# Designing a minibinder against bacterial adenosine kinase

The target is a bacterial adenosine kinase: KASKYLYIEGYLITSPNAKEAMMAAKKIAEENEVKVAITFSDPAMVKYFGEGFKEVIGSGVDMLFANEEEAMLYTGKDNVADAAEDLKKIAKHFVITQGKNGALIYDGDTFIDIAPYPTVAVDSNGAGDMFAGAFMYGITNGHSYASSGKLASMASSKVVSQFGPRLTWEEAKAVLERLQP

The starting binder is: HSKELEEELIKNLEKQIEELKEQVKELLKNMRKAFKKYMKKKDKSGGSDKDKKKEKREFKKDYKRFVRRFKRRIRRLQEAIEEAKEILEELEA

Predicted starting complex, target first:
């Protein structure tokens, strides 16, 4: 059955009041068996507010979303593979988006490579947010990490190409039905 | 029921826009504060004047990227409101 998630946007780390609220909400979620997902949101958030992320993450989270630069900045590693190994220490599962090279998903046991969907890039703004949203939609509706990753890759490529920032419910549903194992 | 759904969507989106505008103001203020703190640490670690100039340029790029990103998010919400209003007009015609 689908899992419930508390989703924490990394941008909120910039506000001391919001940071304190996120830490409290995470504790409540953990006490009620609600899973916790967090995003780094932007490399600048990690660069300037990395200590705040360590406080919010604490002993760990259930799901982390990052891009390559964020993962390397947070871990201090100079390559994605080493950064991904270090992220296992703080996240049960995680996604590292790799732009035109797709994404790397850790399902708690193995790494899953998600191919990029070919597209003509118009604007990369918002692609990471779309990936995270579509991925969370897939896994909270009972789909595998692999299928959810394919949905998320397709959804983020539409944002980059020309369809604007939004994937409709019907489009996401149709994509997931085609990707069913 | 679809008219009521569109009206509720518009209200929710308008609320999200106002909350986002306030969040952006606070975010930008805190980014400038955090950058000052970051630069103090860099001074204590022996950064050159050339390195400090580079860091200022990189911060300005980051700042502009956040402004643009949040302006685009607000615009997407405004577009969704306009779409909902068009649907309401069609339902009332």
């Amino acid at each position: 059955k689908a899992s419930k998630y508390l989703y924490i946007e990394g941008y909120l780390i910039t506000s001391p009041n919001a940071k304190e609220a996120m830490m409290a909400a995470k504790k409540i979620a953990e006490e009620n068996e609600v899973k916790v997902a967090i995003t780094f949101s932007d490399p600048a958030m990690v660069k300037y507010f990395g200590e705040g992320f360590k406080e919010v993450i604490g002993s760990g989270v259930d799901m982390l979303f990052a891009n390559e630069e964020e993962a390397m900045l947070y871990t201090g590693k100079d390559n994605v593979a080493d950064a991904a190994e270090d992220l296992k220490k703080i996240a049960k599962h995680f996604v590292i988006t790799q732009g035109k090279n797709g994404a790397l998903i850790y399902d708690g046991d193995t790494f899953i490579d998600i191919a990029p969907y070919p597209t003509v890039a118009v604007d990369s703004n918002g692609a990471g947010d779309m990936f995270a949203g579509a991925f969370m939609y897939g896994i909270t509706n009972g789909h595998s990490y692999a299928s959810s990753g394919k949905l998320a890759s397709m959804a983020s490529s539409k944002v980059v190409s020309q369809f604007g920032p939004r994937l409709t419910w019907e489009e996401a549903k149709a994509v997931l039905e085609r990707l069913q194992p | 029921h679809s008219k009521e759904l569109e009206e509720e969507l518009i209200k929710n989106l308008e609320k999200q826009i106002e909350e986002l505008k306030e969040q952006v103001k606070e975010l930008l203020k805190n980014m400038r504060k955090a950058f000052k703190k970051y630069m103090k640490k860099k001074d204590k670690s022996g950064g050159s004047d050339k390195d400090k100039k580079k860091e200022k340029r990189e911060f300005k790029k980051d700042y502009k990227r956040f402004v643009r990103r949040f302006k685009r998010r607000i615009r997407r919400l405004q577009e969704a409101i306009e779409e909902a209003k068009e649907i309401l007009e069609e339902l009332e015609a």

Every structure and outcome here is a computed prediction, with no binding measurements behind it.

## Around the target's D42 and N125

The first variant combines A34F, R68Q and R72Y. The binder's A34 rests against target F49, R68 grazes N125, and R72 forms a salt bridge with D123 while leaning on N125. The result is a large predicted loss. No reliable bound structure emerges, so contacts cannot explain it, though the added aromatic bulk may be hard to accommodate.

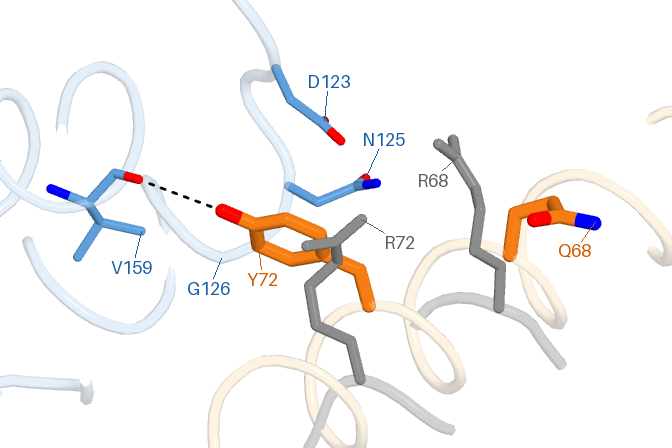
R72Y and R68Q near target D123, N125, G126 and V159, with old side chains gray, new ones orange and target residues blue. Only one of the repeated predictions is pictured each time, with dashes for its possible hydrogen bonds; only those that persist from model to model count as bonds in the text.

Next come R65H, F66M and R72A. Binder R65 pairs with target D42, F66 lies against Y11, D42 and M45, and R72 again pairs with D123. Predicted binding is essentially unchanged, and the starting design remains the baseline. H65 hydrogen-bonds to D42, M66 retains Y11 and D42, and A72 only brushes N125. The bridge to D123 looks dispensable.

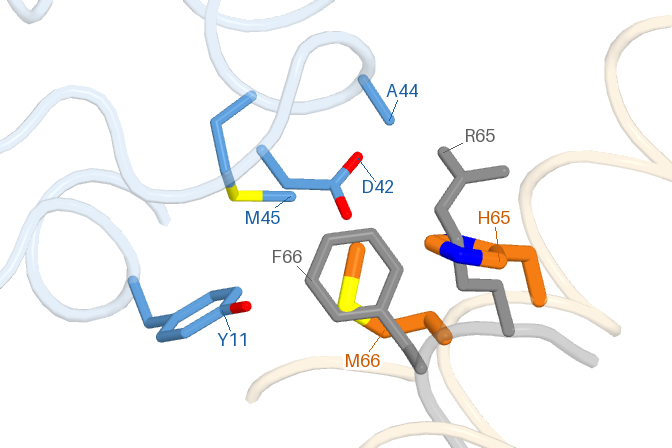
F66M and R65H beside target Y11, D42, A44 and M45.

L20R changes a binder residue with no lasting target contact, while E58I removes a salt bridge to target K47. Together they are predicted to weaken binding and are dropped. R20 does pair with the target's E9, but I58 hardly reaches K47. The new bridge may not repay the lost one, or the helices may fit together less well without the leucine.

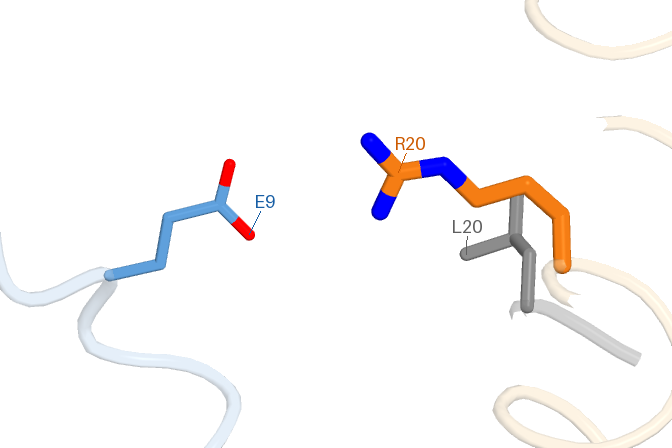
L20R and target E9.

The following variant carries L9Y, F66V and R69K. Binder L9 has no consistent contact, F66 spans target Y11, D42 and M45, and R69 engages D42 and the backbone of S41. This brings a large predicted gain and becomes the baseline. V66 touches only Y11, K69 keeps the arginine's partners and adds N125, and Y9 makes no regular contact. Binder L27 now reaches target M45, so a smaller residue at 66 may let the helices settle better, although no mutation can be credited alone.

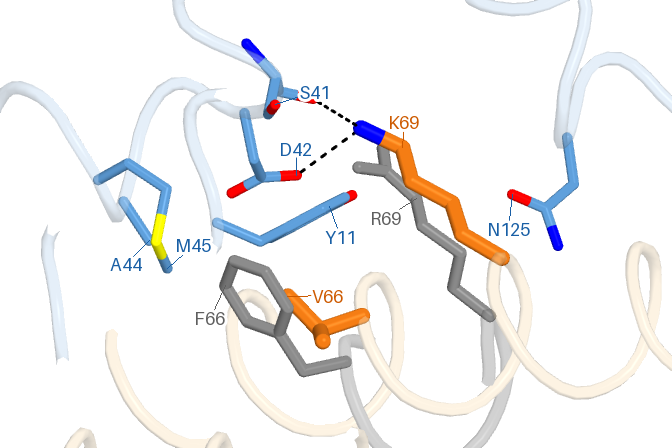
R69K and F66V among target Y11, S41, D42, A44, M45 and N125.

## The target's Y48, F49 and Y11

L5E alters a binder position without a steady partner, and A34G removes the methyl group that meets target F49. The pair is predicted to strengthen binding, and both mutations join the baseline. E5 also lacks a partner, G34 just skims Y48 and F49, and binder D62 gains a hydrogen bond to target Y48. Glycine usually destabilizes a helix, but here it may leave useful room for the target's rings.

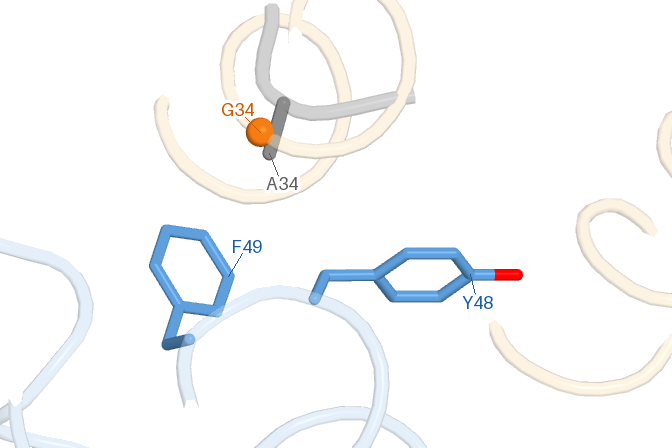
A34G facing target Y48 and F49.

Y38F and F70M modify the binder's contacts with target K47 and Y48, and with Y11, respectively. There is no clear predicted change, so the baseline stands. Both replacements keep their partners, suggesting that neither the hydroxyl at 38 nor the ring at 70 is essential.

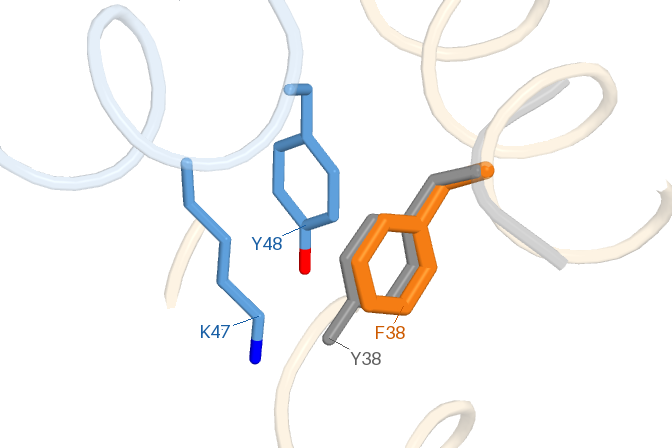
Y38F against target K47 and Y48.

Y9G is paired with K69H. In the current baseline, binder Y9 has come to rest on target R166, while K69 contacts S41, D42 and N125. Predicted binding holds level, and neither mutation is kept. The binder shifts, G9 loses touch with the target, and binder E6 gives up its bridge to R166. H69 instead meets Y11 and hydrogen-bonds to D129, which may compensate.

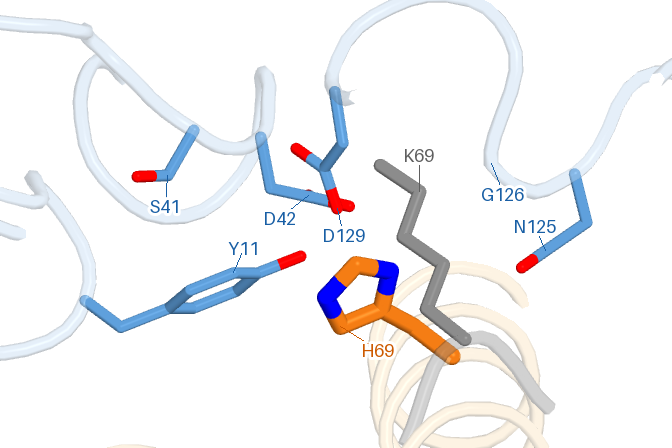
K69H with target Y11, S41, D42, N125, G126 and D129.

## The target's acidic residues and their neighbors

F35L, R65Y and R73H arrive together. Binder F35 sits against target Y48, R65 pairs with D42, and R73 bridges E9 and D129. The combination gives a predicted loss and is set aside. L35 and H73 make no stable contact, while Y65 turns to N125, touching it and forming a hydrogen bond. That seems a poor exchange for aromatic packing and charge pairing.

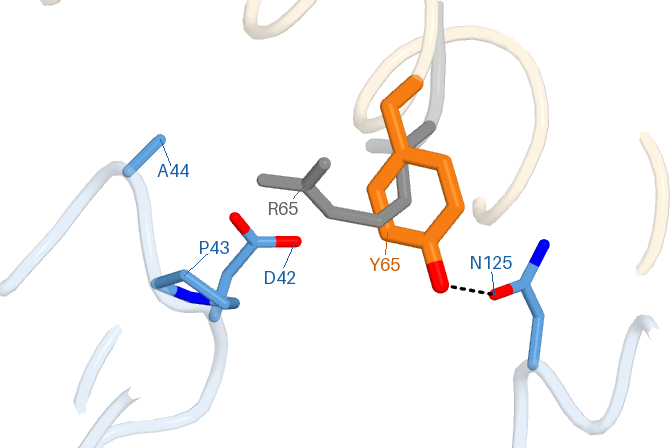
R65Y near target D42, P43, A44 and N125.

Now G34L accompanies K69H. Binder G34 lies lightly against target Y48 and F49, and K69 holds S41, D42 and N125. Binding is predicted to weaken, leaving the baseline in place. L34 presses on F49, and H69 again takes up Y11 and D129. Meanwhile binder N30 loses its hydrogen bond to the target's T14 backbone, and R73 its bridge to D129. Since K69H was tolerated alongside Y9G, crowding at 34 is the likelier cause.

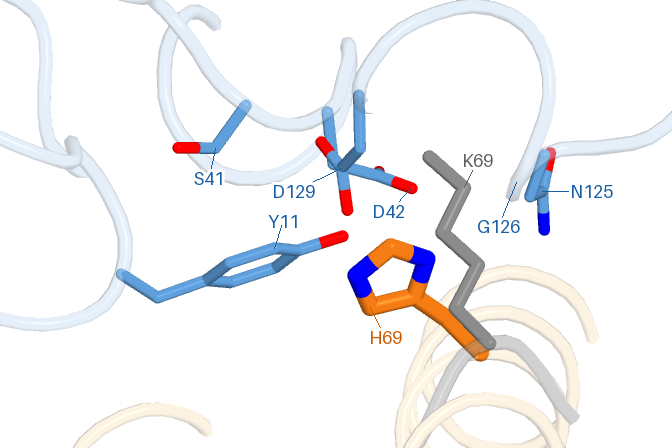
K69H alongside target Y11, S41, D42, N125, G126 and D129.

R65T, V66S and R73Y replace the binder residues that meet target D42, Y11, and the E9 and D129 pair, respectively. A large predicted loss follows, and the variant is discarded. None of the new side chains holds a contact, and the binder moves. Removing positive charge opposite these acids, along with a nonpolar contact, probably leaves too little to anchor the second helix.

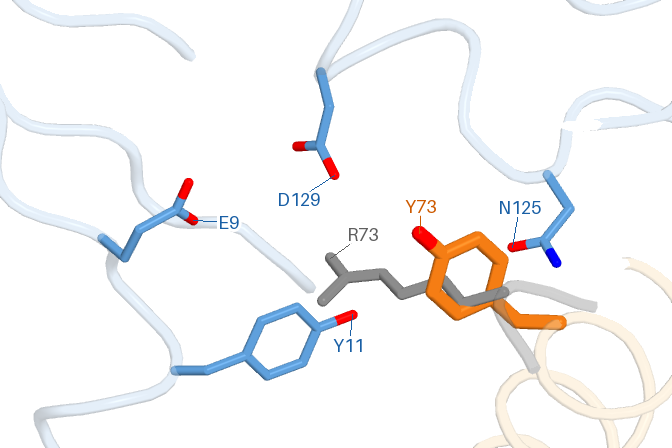
R73Y with target E9, Y11, N125 and D129.

## Along the binder's second helix

E55R reverses a binder charge paired with target K47, and F70N replaces a ring resting on Y11. The predicted effect is negligible, so the baseline stays. R55 finds no partner and N70 scarcely touches Y11. However, binder E58 and D62 now form salt bridges with K47, apparently covering for E55.

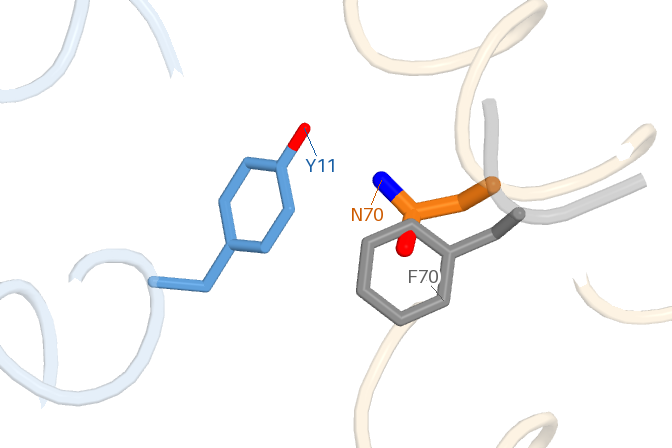
F70N beside target Y11.

The next variant has F70W, at the same contact with target Y11, and I87Q, where the binder grazes R166. Predicted binding again barely moves, and neither is adopted. W70 stays on Y11, while Q87 has no steady contact. Binder V66 loses Y11, and K69 trades D42 for Y11 and D129. This region seems able to rearrange around a larger ring at little cost.

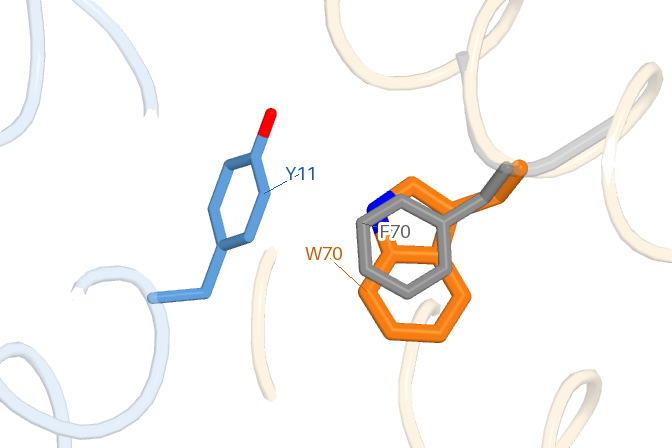
F70W beside target Y11.

F59R, R65Q and A84S act on binder residues that lie against target Y48, pair with D42 and brush R166, respectively. This set is predicted to weaken binding and is not kept. R59 hardly meets Y48, Q65 hydrogen-bonds to D42, and S84 remains marginal. Histidine at 65 made a similar hydrogen bond without an overall penalty, so the lost ring at 59 is the stronger suspect.

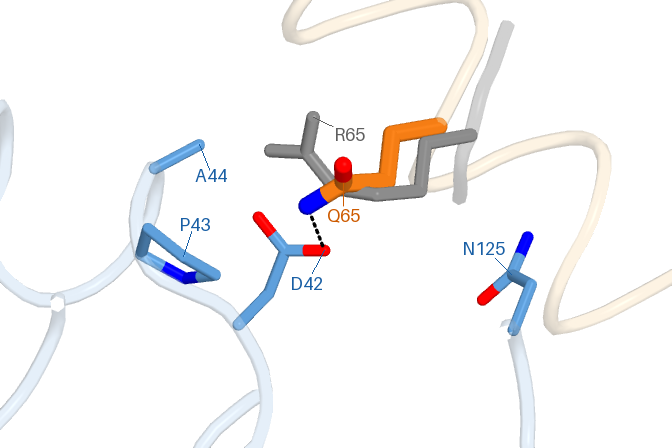
R65Q near target D42, P43, A44 and N125.

V66F restores the original phenylalanine, together with F70M and R73K. Binder V66 and F70 both touch target Y11, and R73 bridges E9 and D129. The predicted loss is large, and the baseline is retained. Yet the contacts look intact: F66 meets Y11 and M45, M70 keeps Y11, and K73 preserves the bridges while adding Y11. Binder L27 does lose target M45, reversing its gain in the F66V variant. Bulk at 66 may be getting in the way, though the contacts hardly explain so large an effect.

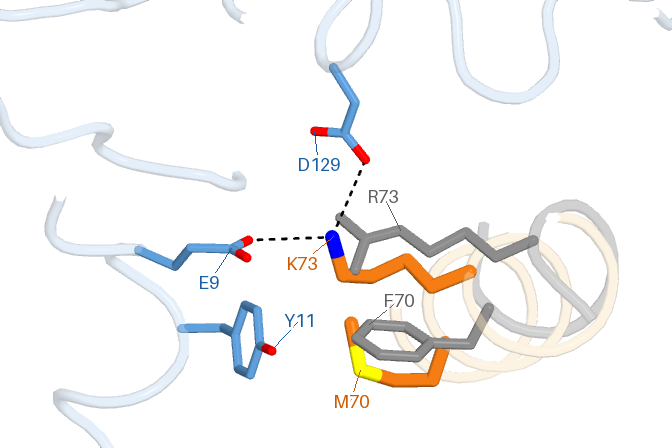
R73K and F70M with target E9, Y11 and D129.

## Near the target's D123 and T14

E55R returns with R72N, replacing the binder's salt-bridge partners for target K47 and D123. Neither a gain nor a loss is predicted, and the baseline carries on. R55 is again unpaired, with binder D62 taking over at K47. N72 hydrogen-bonds to target N125, and binder R76 to its backbone. Neighboring polar groups appear to make up for the missing bridges.

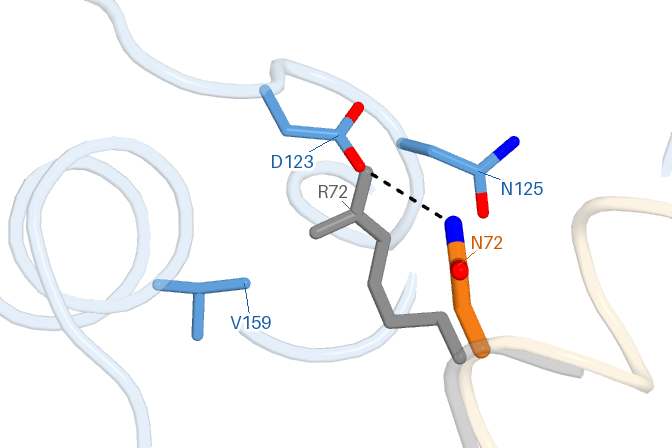
R72N near target D123, N125 and V159.

L27V shortens a binder side chain that touches target Y11, T14 and M45, while R73K changes the partner of E9 and D129. The variant is predicted to bind about as well as the baseline and does not replace it. V27 retains only Y11, and K73 keeps the salt bridges. Lysine thus seems acceptable at 73, which points further toward V66F in the earlier loss. It also suggests that losing L27's contact with M45 cannot alone explain that result.

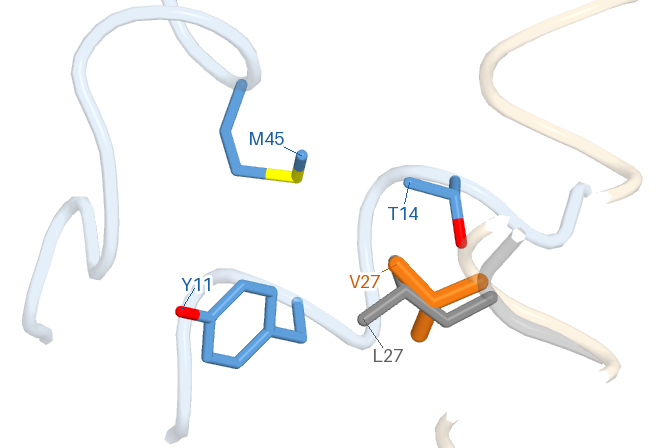
L27V with target Y11, T14 and M45.

## The interface as a whole

The best design carries L5E, L9Y, A34G, F66V and R69K. It has a confidently modelled interface and a large predicted gain over the start.

Its sequence is: HSKEEEEEYIKNLEKQIEELKEQVKELLKNMRKGFKKYMKKKDKSGGSDKDKKKEKREFKKDYKRVVRKFKRRIRRLQEAIEEAKEILEELEA

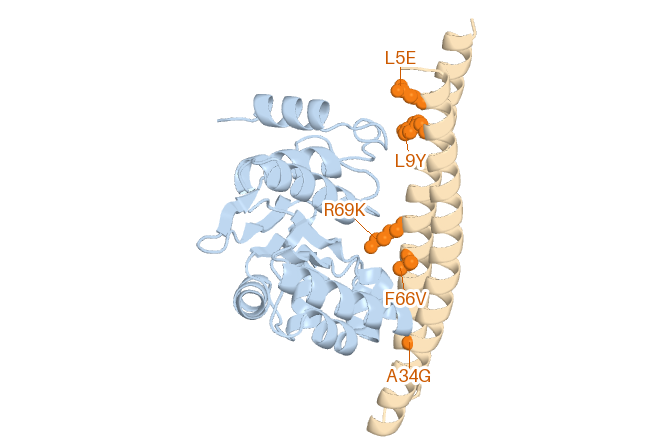
The final complex, with the target pale blue, the binder pale orange and side chains that differ from the start as orange spheres.

The predictions favor a binder that covers the target's nonpolar patch without crowding it. Binder L27, M31, V66 and F70 cover target Y11 and M45, with N30 hydrogen-bonding to the T14 backbone. Position 66 fares best with a compact nonpolar residue, and position 34 with a tiny one, whereas 70 tolerates varied side chains. Around target Y48, aromatic residues at binder 35, 38 and 59 look worth keeping.

They also favor positive charge opposite the target's acids: arginine or lysine at binder 73 for E9 and D129, and R65 and K69 for D42, although histidine is tolerated at either of those two positions. Binder 55 and 72 are more forgiving, provided an acid probably remains within reach of target K47.

The changes to avoid are bulk at binder 34 or 66, loss of the rings at 35 or 59, and removal of the charges at 65 and 73 together. Because every variant combines mutations, these preferences remain inferences from predicted patterns.